# Designing a minibinder against YoaW

The binder covered a patch of β-strands and adjoining loops on YoaW, a protein from Bacillus. Methionine, leucine and isoleucine side chains made much of this surface hydrophobic, while histidines, serines and arginines offered polar partners.

Target sequence: MKRFLLVMVLFCGFFSFGSSAEAYSFPHKLNLTFTGTHVEDIPYSDSNVSHWHIGYKFTIFNAENCKTTIKIQMMHLSGRFMSLSIKDFEGNWPDRTAQDVITLMPRTYRLYFENTEGECKDIRIKGTYGAIPQTYDNFSVFNQR

Starting minibinder, 78 residues: MKNNLSIEELKEAIELVEKYSKANVEDKKEFYEFMSEVFEENIGITFDEEADDLTEEELDDTFEFMKSQNEYYLEELQ

Co-folded model of the target and the binder:
């Protein structure tokens, strides 16, 4: 029990996220500054597969006193969006450690960013995002820095 | 992404989606609320819409998504 807690604390900002995200290198770069809310479309990937790995790996800075919520959203046939993954990132997140990945069927997706607690001007988000065919599980070998 | 449902639970979930895709709209809304909780608790997908804010077309589209996701996890376990 104590050994697990110490390992989780030691690797919280680095290995926990690195290990789950190392299988995916997302192809699109983001260099965003926003206040309030922002929407970023996710370009279509190869749709000759049953599923995509959809996600992001971001550094968040200039956000010391606020919470950034990032949603992965899917478009309904009606044209409205619904959220399928919601992650909260309190404060700054260094070295692309603000991450999420979800395996979903090919559809129209976007990222939705919102400052949901506290008030920060000009939140900075840098990193990569996208949709990857599920057949590219070893995409991490293509270092995307 | 994690899946905590067993093979048998995934098969049952798929069957329930197929059943409720033919139901009246009020039963579809109740099923949406139930299955949304199943997805959040066992898969980590959060459906951020109230059932009453969804049209029947949107409910049906969501059910197709839920079925596809459960089929994906079932395929992974087999």

The binder used mainly a long loop and its third helix. The loop, including Ile45 to Asp53, lay along the target strand from Arg80 to Ile86. The helix, from Glu58 to Tyr72, ran from target His76 past target Met105 to target His51. All structures and outcomes here are computed predictions, with no binding measurements behind them. Each step made one or more replacements in the running best, initially the starting design, and was compared with it.

Step 1. E49A, E58P and S68D — predicted call: no real difference. Binder Glu49 and Glu58 each lost a salt bridge to target Arg80, and Pro58 only grazed target Leu77. The binder shifted, however, so that its Glu50 paired with that arginine and its Asp53 hydrogen-bonded to target Ser78, taking over roles of Glu58. The new Asp68 also hydrogen-bonded to target His51. Gains may have balanced losses, and the starting design remained the running best.

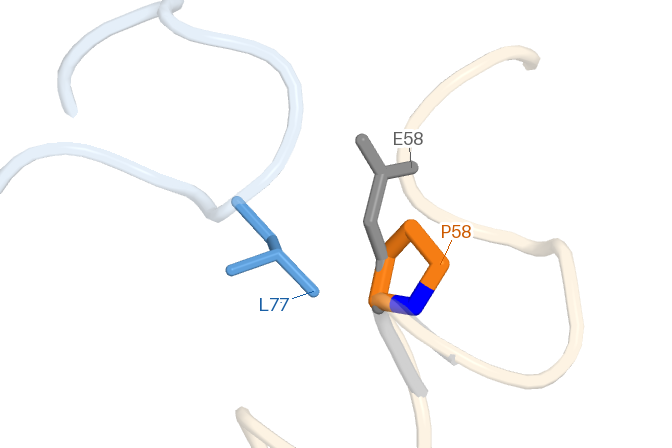
E58P near target Leu77, with the old binder laid onto the new pose, the old side chain in gray, the new one in orange and the target in blue. These views use one predicted model apiece and draw its polar contacts as dashes; a bond that most other predictions lack is treated as absent in the text.

Step 2. With I45H in place, predicted binding was weaker than for the running best. In the binder's loop, Ile45 had rested against target Leu84, and the histidine variant could not be placed reliably. A polar ring probably suited that hydrophobic neighbour less well, and Ile45 stayed.

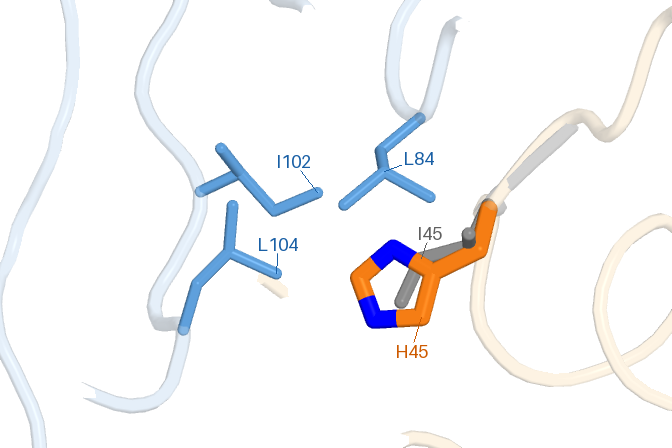
I45H laid onto the earlier pose, beside target Leu84, Ile102 and Leu104.

Step 3. Scoring T46F, E58T and Q69N predicted much poorer binding. Binder Thr46 had shared a backbone hydrogen bond with target Leu84, Glu58 had engaged target His76, Ser78 and Arg80, and Gln69 had hydrogen-bonded to the backbone of target Thr103. No dependable pose emerged. A bulky ring might have disturbed the loop, or the shorter helix side chains might have fallen short of their partners. All three were dropped, their effects unseparated.

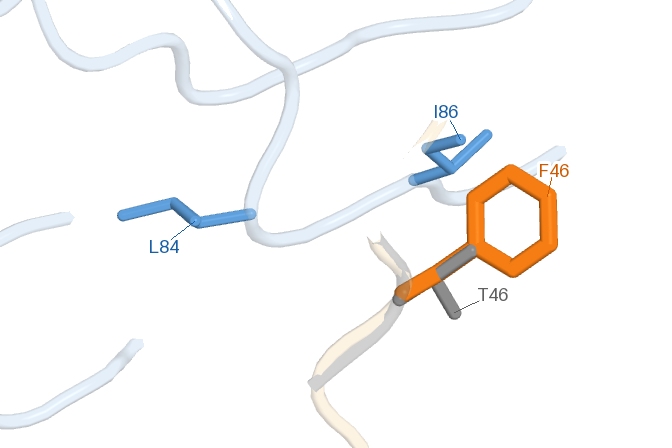
T46F laid onto the earlier pose, beside target Leu84 and Ile86.

Step 4. Scoring of Y72E placed its predicted binding below the running best. Tyr72, on the binder's third helix, had lain against target His51 and Thr103. The variant's position was uncertain, but a charged glutamate would be a poor substitute for a broad aromatic face. Tyrosine was retained.

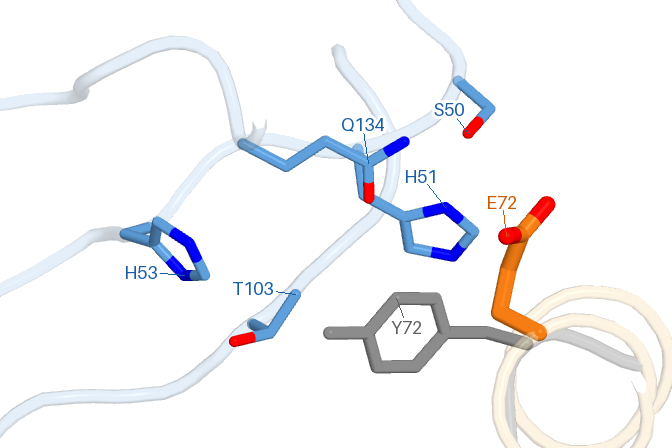
Y72E laid onto the earlier pose, near target His51, His53 and Thr103.

Step 5. F65K — predicted call: far worse. Binder Phe65 had reached from the third helix in among target Met74, Leu84, Leu104 and Met105. Lysine gave no trustworthy pose and was discarded. A likely reason was the cost of taking a charge out of water into hydrophobic surroundings, with the positive target Arg107 nearby.

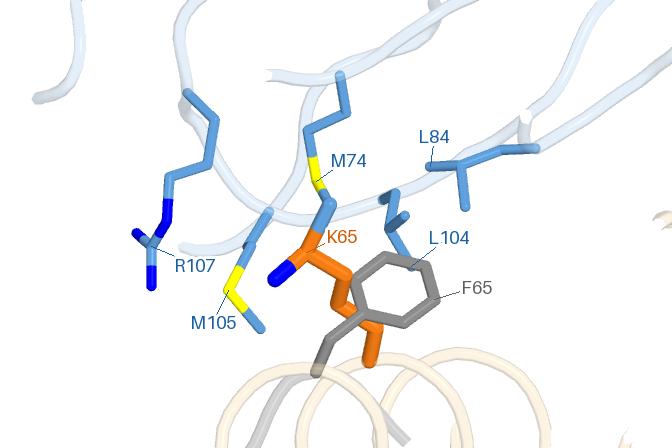
F65K among target Met74, Leu84, Leu104, Met105 and Arg107.

Step 6. With E58R in place, modelled binding was weaker than for the running best. Binder Glu58 had formed a hydrogen bond with target Ser78 and a salt bridge with target Arg80. Reversing its charge presumably turned attraction into repulsion, although the new pose was too uncertain to show this. Glu58 stayed.

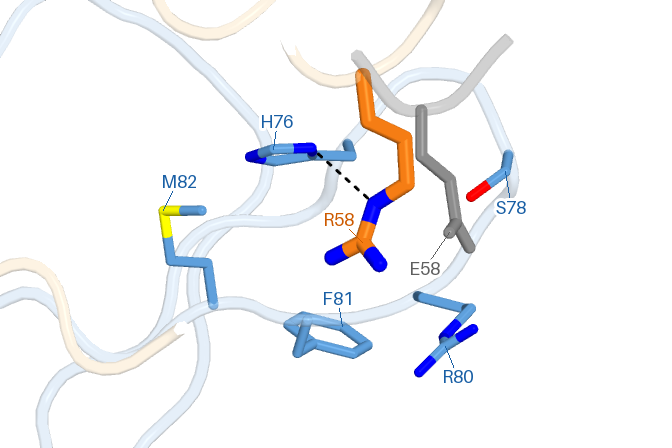
E58R near target His76, Ser78 and Arg80.

Step 7. Scoring M1I, I45V and Y72S suggested much poorer predicted binding. Binder Met1 had touched target Ile102, Ile45 had met target Leu84, and Tyr72 had covered target His51 and Thr103. Valine and serine offered less surface for packing, which agreed with the earlier losses at those positions. With combined edits and no reliable pose, no single cause could be assigned, and the set was dropped.

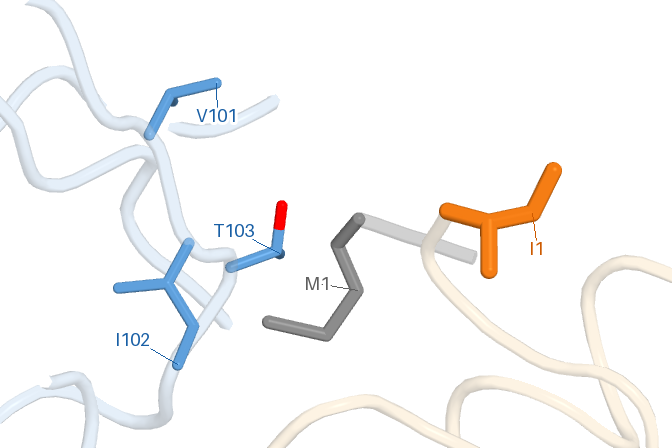
M1I laid onto the earlier pose, beside target Val101, Ile102 and Thr103.

Step 8. Scoring of Y32F placed it about level with the running best in predicted binding. Tyr32, on the binder's second helix, had only brushed target Met82, and phenylalanine made no lasting contact. The pose moved, adding a backbone hydrogen bond from binder Asp48 to target Ser83, along with packing of Glu49 against target Met82 and Tyr72 against target Gln134. These additions brought no evident advantage, so Tyr32 remained.

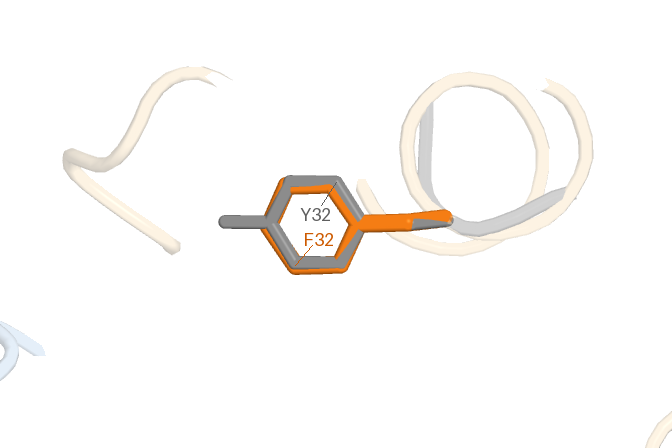
Y32F with the old binder laid onto the new pose and no target residue close enough to draw.

Step 9. E58Y — predicted call: far worse. Tyrosine removed the charge with which binder Glu58 had paired with target Arg80, and its large ring may have crowded target His76 and Ser78. The variant had no clear placement to confirm either idea and was set aside.

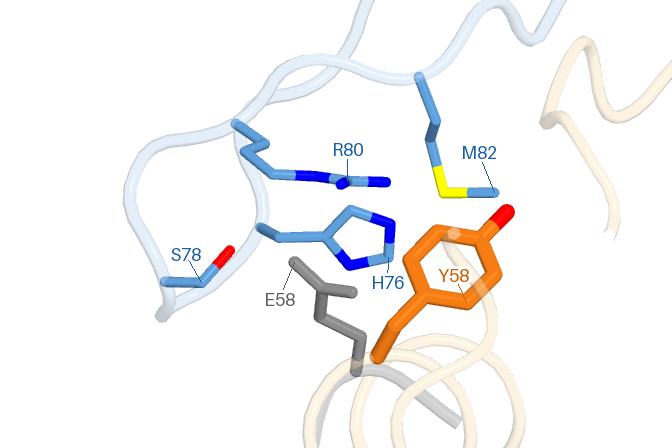
E58Y laid onto the earlier pose, near target His76, Ser78, Arg80 and Met82.

Step 10. With T62A in place, binding was expected to be weaker than for the running best. Binder Thr62, in the third helix, had made only glancing contact with target His76 and Met82, yet alanine left the pose in doubt. Such light contacts did not explain the loss. Threonine was kept.

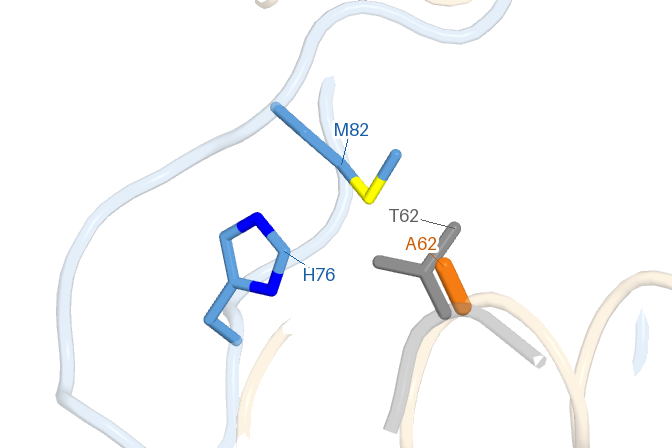
T62A beside target His76 and Met82.

Step 11. Scoring E58S, E64P and Y72A predicted much poorer binding. The binder gave up the Glu58 charge facing target Arg80 and the Tyr72 ring against target His51 and Thr103. Its Glu64 had scarcely reached target Arg107, but proline lacks a backbone amide hydrogen and could have distorted the helix. Any of these might explain the lack of a convincing pose, and none was carried forward.

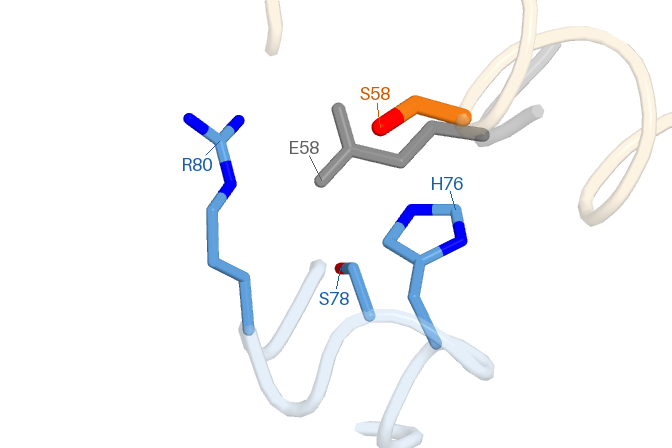
E58S laid onto the earlier pose, near target His76, Ser78 and Arg80.

Step 12. Scoring of L54F placed its predicted binding above the running best. Leu54, in the binder's loop, had only skimmed target His76 and Arg80, whereas phenylalanine settled against target His76 and Met82. The pose shifted, and binder Glu49 also met that methionine. The larger ring plausibly filled space over the strands, and this variant became the running best.

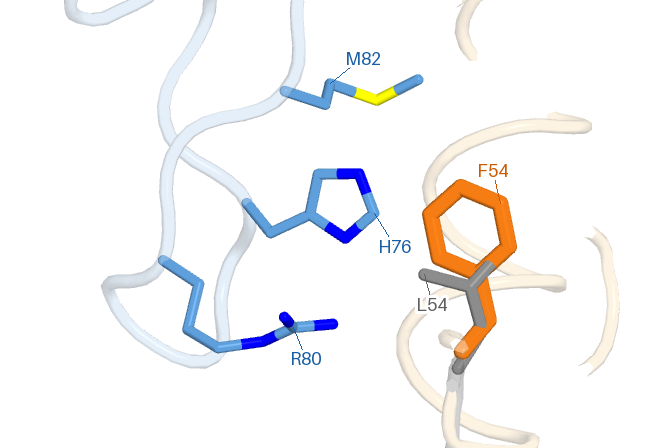
L54F beside target His76, Arg80 and Met82.

Step 13. D48Q, E49R and D53E — predicted call: worse. In the binder's loop, Gln48 lacked the salt bridge that aspartate had made with target Lys71. Arg49 still touched target Met82 and hydrogen-bonded to the backbone of target Phe81, but brought a positive charge close to target Arg80. Glu53 preserved the backbone hydrogen bond to that arginine, while binder Thr62 lost a hydrogen bond to target His76. Poorer charge pairing was a reasonable explanation for the set as a whole, which was rejected.

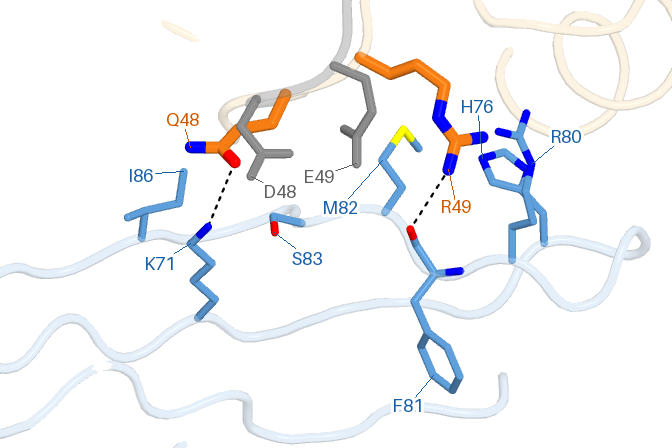
E49R and D48Q near target Lys71, Arg80, Phe81, Met82 and Ser83.

Step 14. With E58R in place, now alongside Phe54, computed binding was much weaker than for the running best. Binder Glu58 had still been holding target Ser78 and Arg80, and arginine again gave no credible pose. Losses in both backgrounds strengthened the inference that a positive charge was unwelcome here. Glu58 was retained.

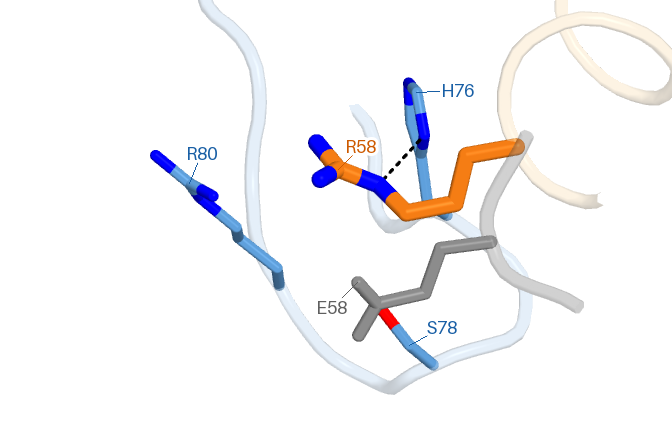
E58R beside target His76, Ser78 and Arg80.

Step 15. Scoring F54L, D61Y and F65Q predicted better binding. Binder Asp61 had touched target Leu77 and formed a salt bridge with target Arg107. Tyr61 instead spread across target Met74, His76, Leu77 and Arg107, hydrogen-bonding to the arginine. Gln65 kept phenylalanine's contact with target Leu104 and Met105, lost target Met74 and Leu84, and hydrogen-bonded to target Tyr109 and the Met105 backbone. Unlike the lysine tried earlier, it offered polar groups without a charge. The restored Leu54 lay against target Met82. As the pose shifted, binder Asp48 traded its salt bridge with target Lys71 for hydrogen bonds to target Ser83. This step alone could not divide the credit, and all three replacements entered the running best.

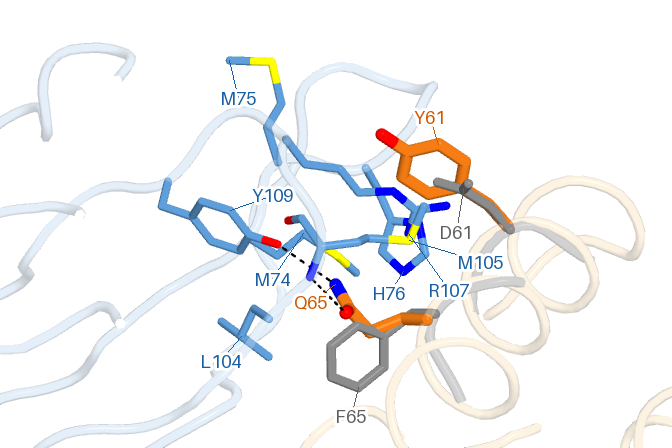
F65Q and D61Y near target Met74, His76, Met105, Arg107 and Tyr109, with the old binder laid onto the new pose.

Step 16. Scoring of F34M, D48I and E58D placed the variant far below the running best in predicted binding. Phe34, on the binder's second helix, had touched target Leu6. Isoleucine could not reproduce the side-chain hydrogen bonding of binder Asp48 to target Ser83, and Asp58 kept its charge but had less reach toward target Arg80. Without a reliable pose, each remained only a possible cause, and the running best was unchanged.

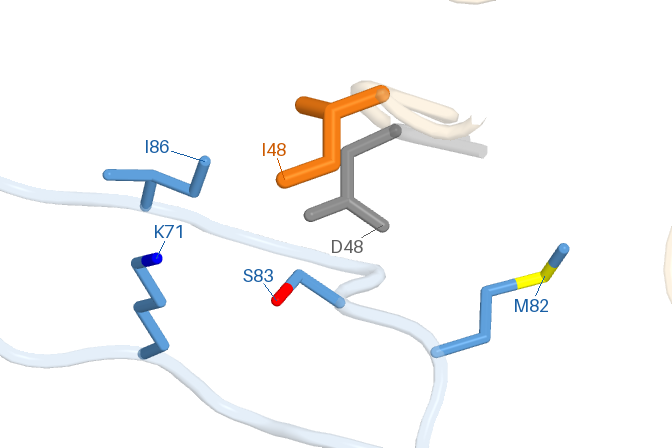
D48I near target Lys71, Met82, Ser83 and Ile86.

Step 17. E49L — predicted call: far better. Binder Glu49 had formed a salt bridge with target Arg80 while touching target Met82. Leucine nestled against both, and binder Ile45 gained contact with target Ile102. Arginine has a hydrocarbon stem as well as a charged tip, and exposed salt bridges compete with water, so nonpolar packing may have been worth more here than the ion pair. Leu49 joined the running best.

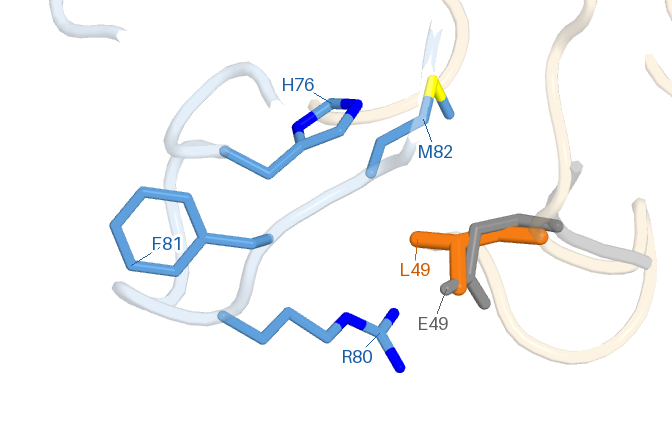
E49L beside target His76, Arg80, Phe81 and Met82.

Step 18. With Y61D in place, predicted binding was much weaker than for the running best. Binder Asp61 recovered its salt bridge with target Arg107 and its hydrogen bonds to target His76 and the Leu77 backbone, but lacked the ring's broad packing. The binder's loop also lost contacts with target Arg80, Ser83 and Ile102. This reversal isolated position 61 and indicated that tyrosine mattered greatly in this background, so Tyr61 stayed.

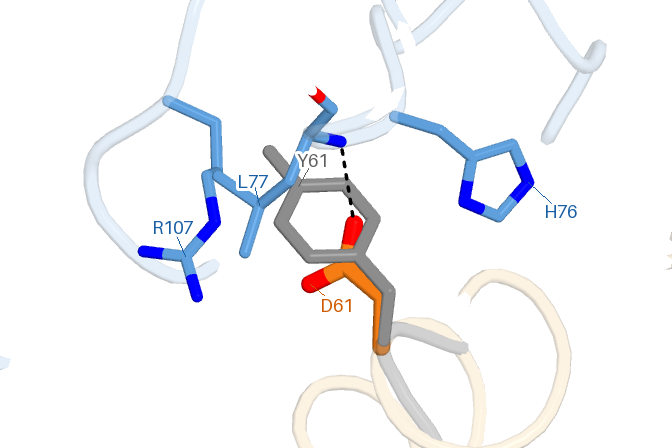
Y61D near target His76, Leu77 and Arg107, with the old binder laid onto the new pose.

The overall best was the design from step 17, which differed from the start by E49L, D61Y and F65Q. It was predicted to bind far better than the starting design, and its interface was modelled with confidence.

Final sequence: MKNNLSIEELKEAIELVEKYSKANVEDKKEFYEFMSEVFEENIGITFDLEADDLTEEELDYTFEQMKSQNEYYLEELQ

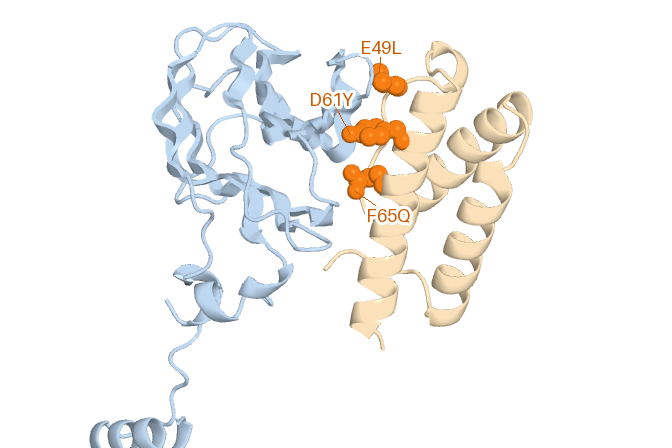
The final complex, with the target in pale blue, the binder in pale orange and the side chains from E49L, D61Y and F65Q as orange spheres.

In the binder's loop, the predictions favored hydrophobic side chains over target Met82 and Leu84, supplied by Ile45, Phe47, Leu49 and Leu54, with Thr46 and Asp48 pairing backbone to backbone with the same strand. Leucine clearly outdid glutamate at position 49. Phenylalanine at 54 helped in an earlier background, though the best design did without it.

On the third helix, they favored broad aromatic faces from Tyr61, beside target Met74 and Arg107, and from Tyr72, beside target His51, along with threonine over alanine at 62. Position 65 accommodated an uncharged side chain, phenylalanine or glutamine, although glutamine was never tested alone. Glu58 supplied a partner for target Ser78 and Arg80, and its removal was tolerated only when other binder residues took over those contacts.

The predictions argued against positive charge at binder positions 58 and 65, and possibly 49, against tyrosine at 58 or histidine at 45, and against exchanging either interface tyrosine of the third helix for an acidic side chain.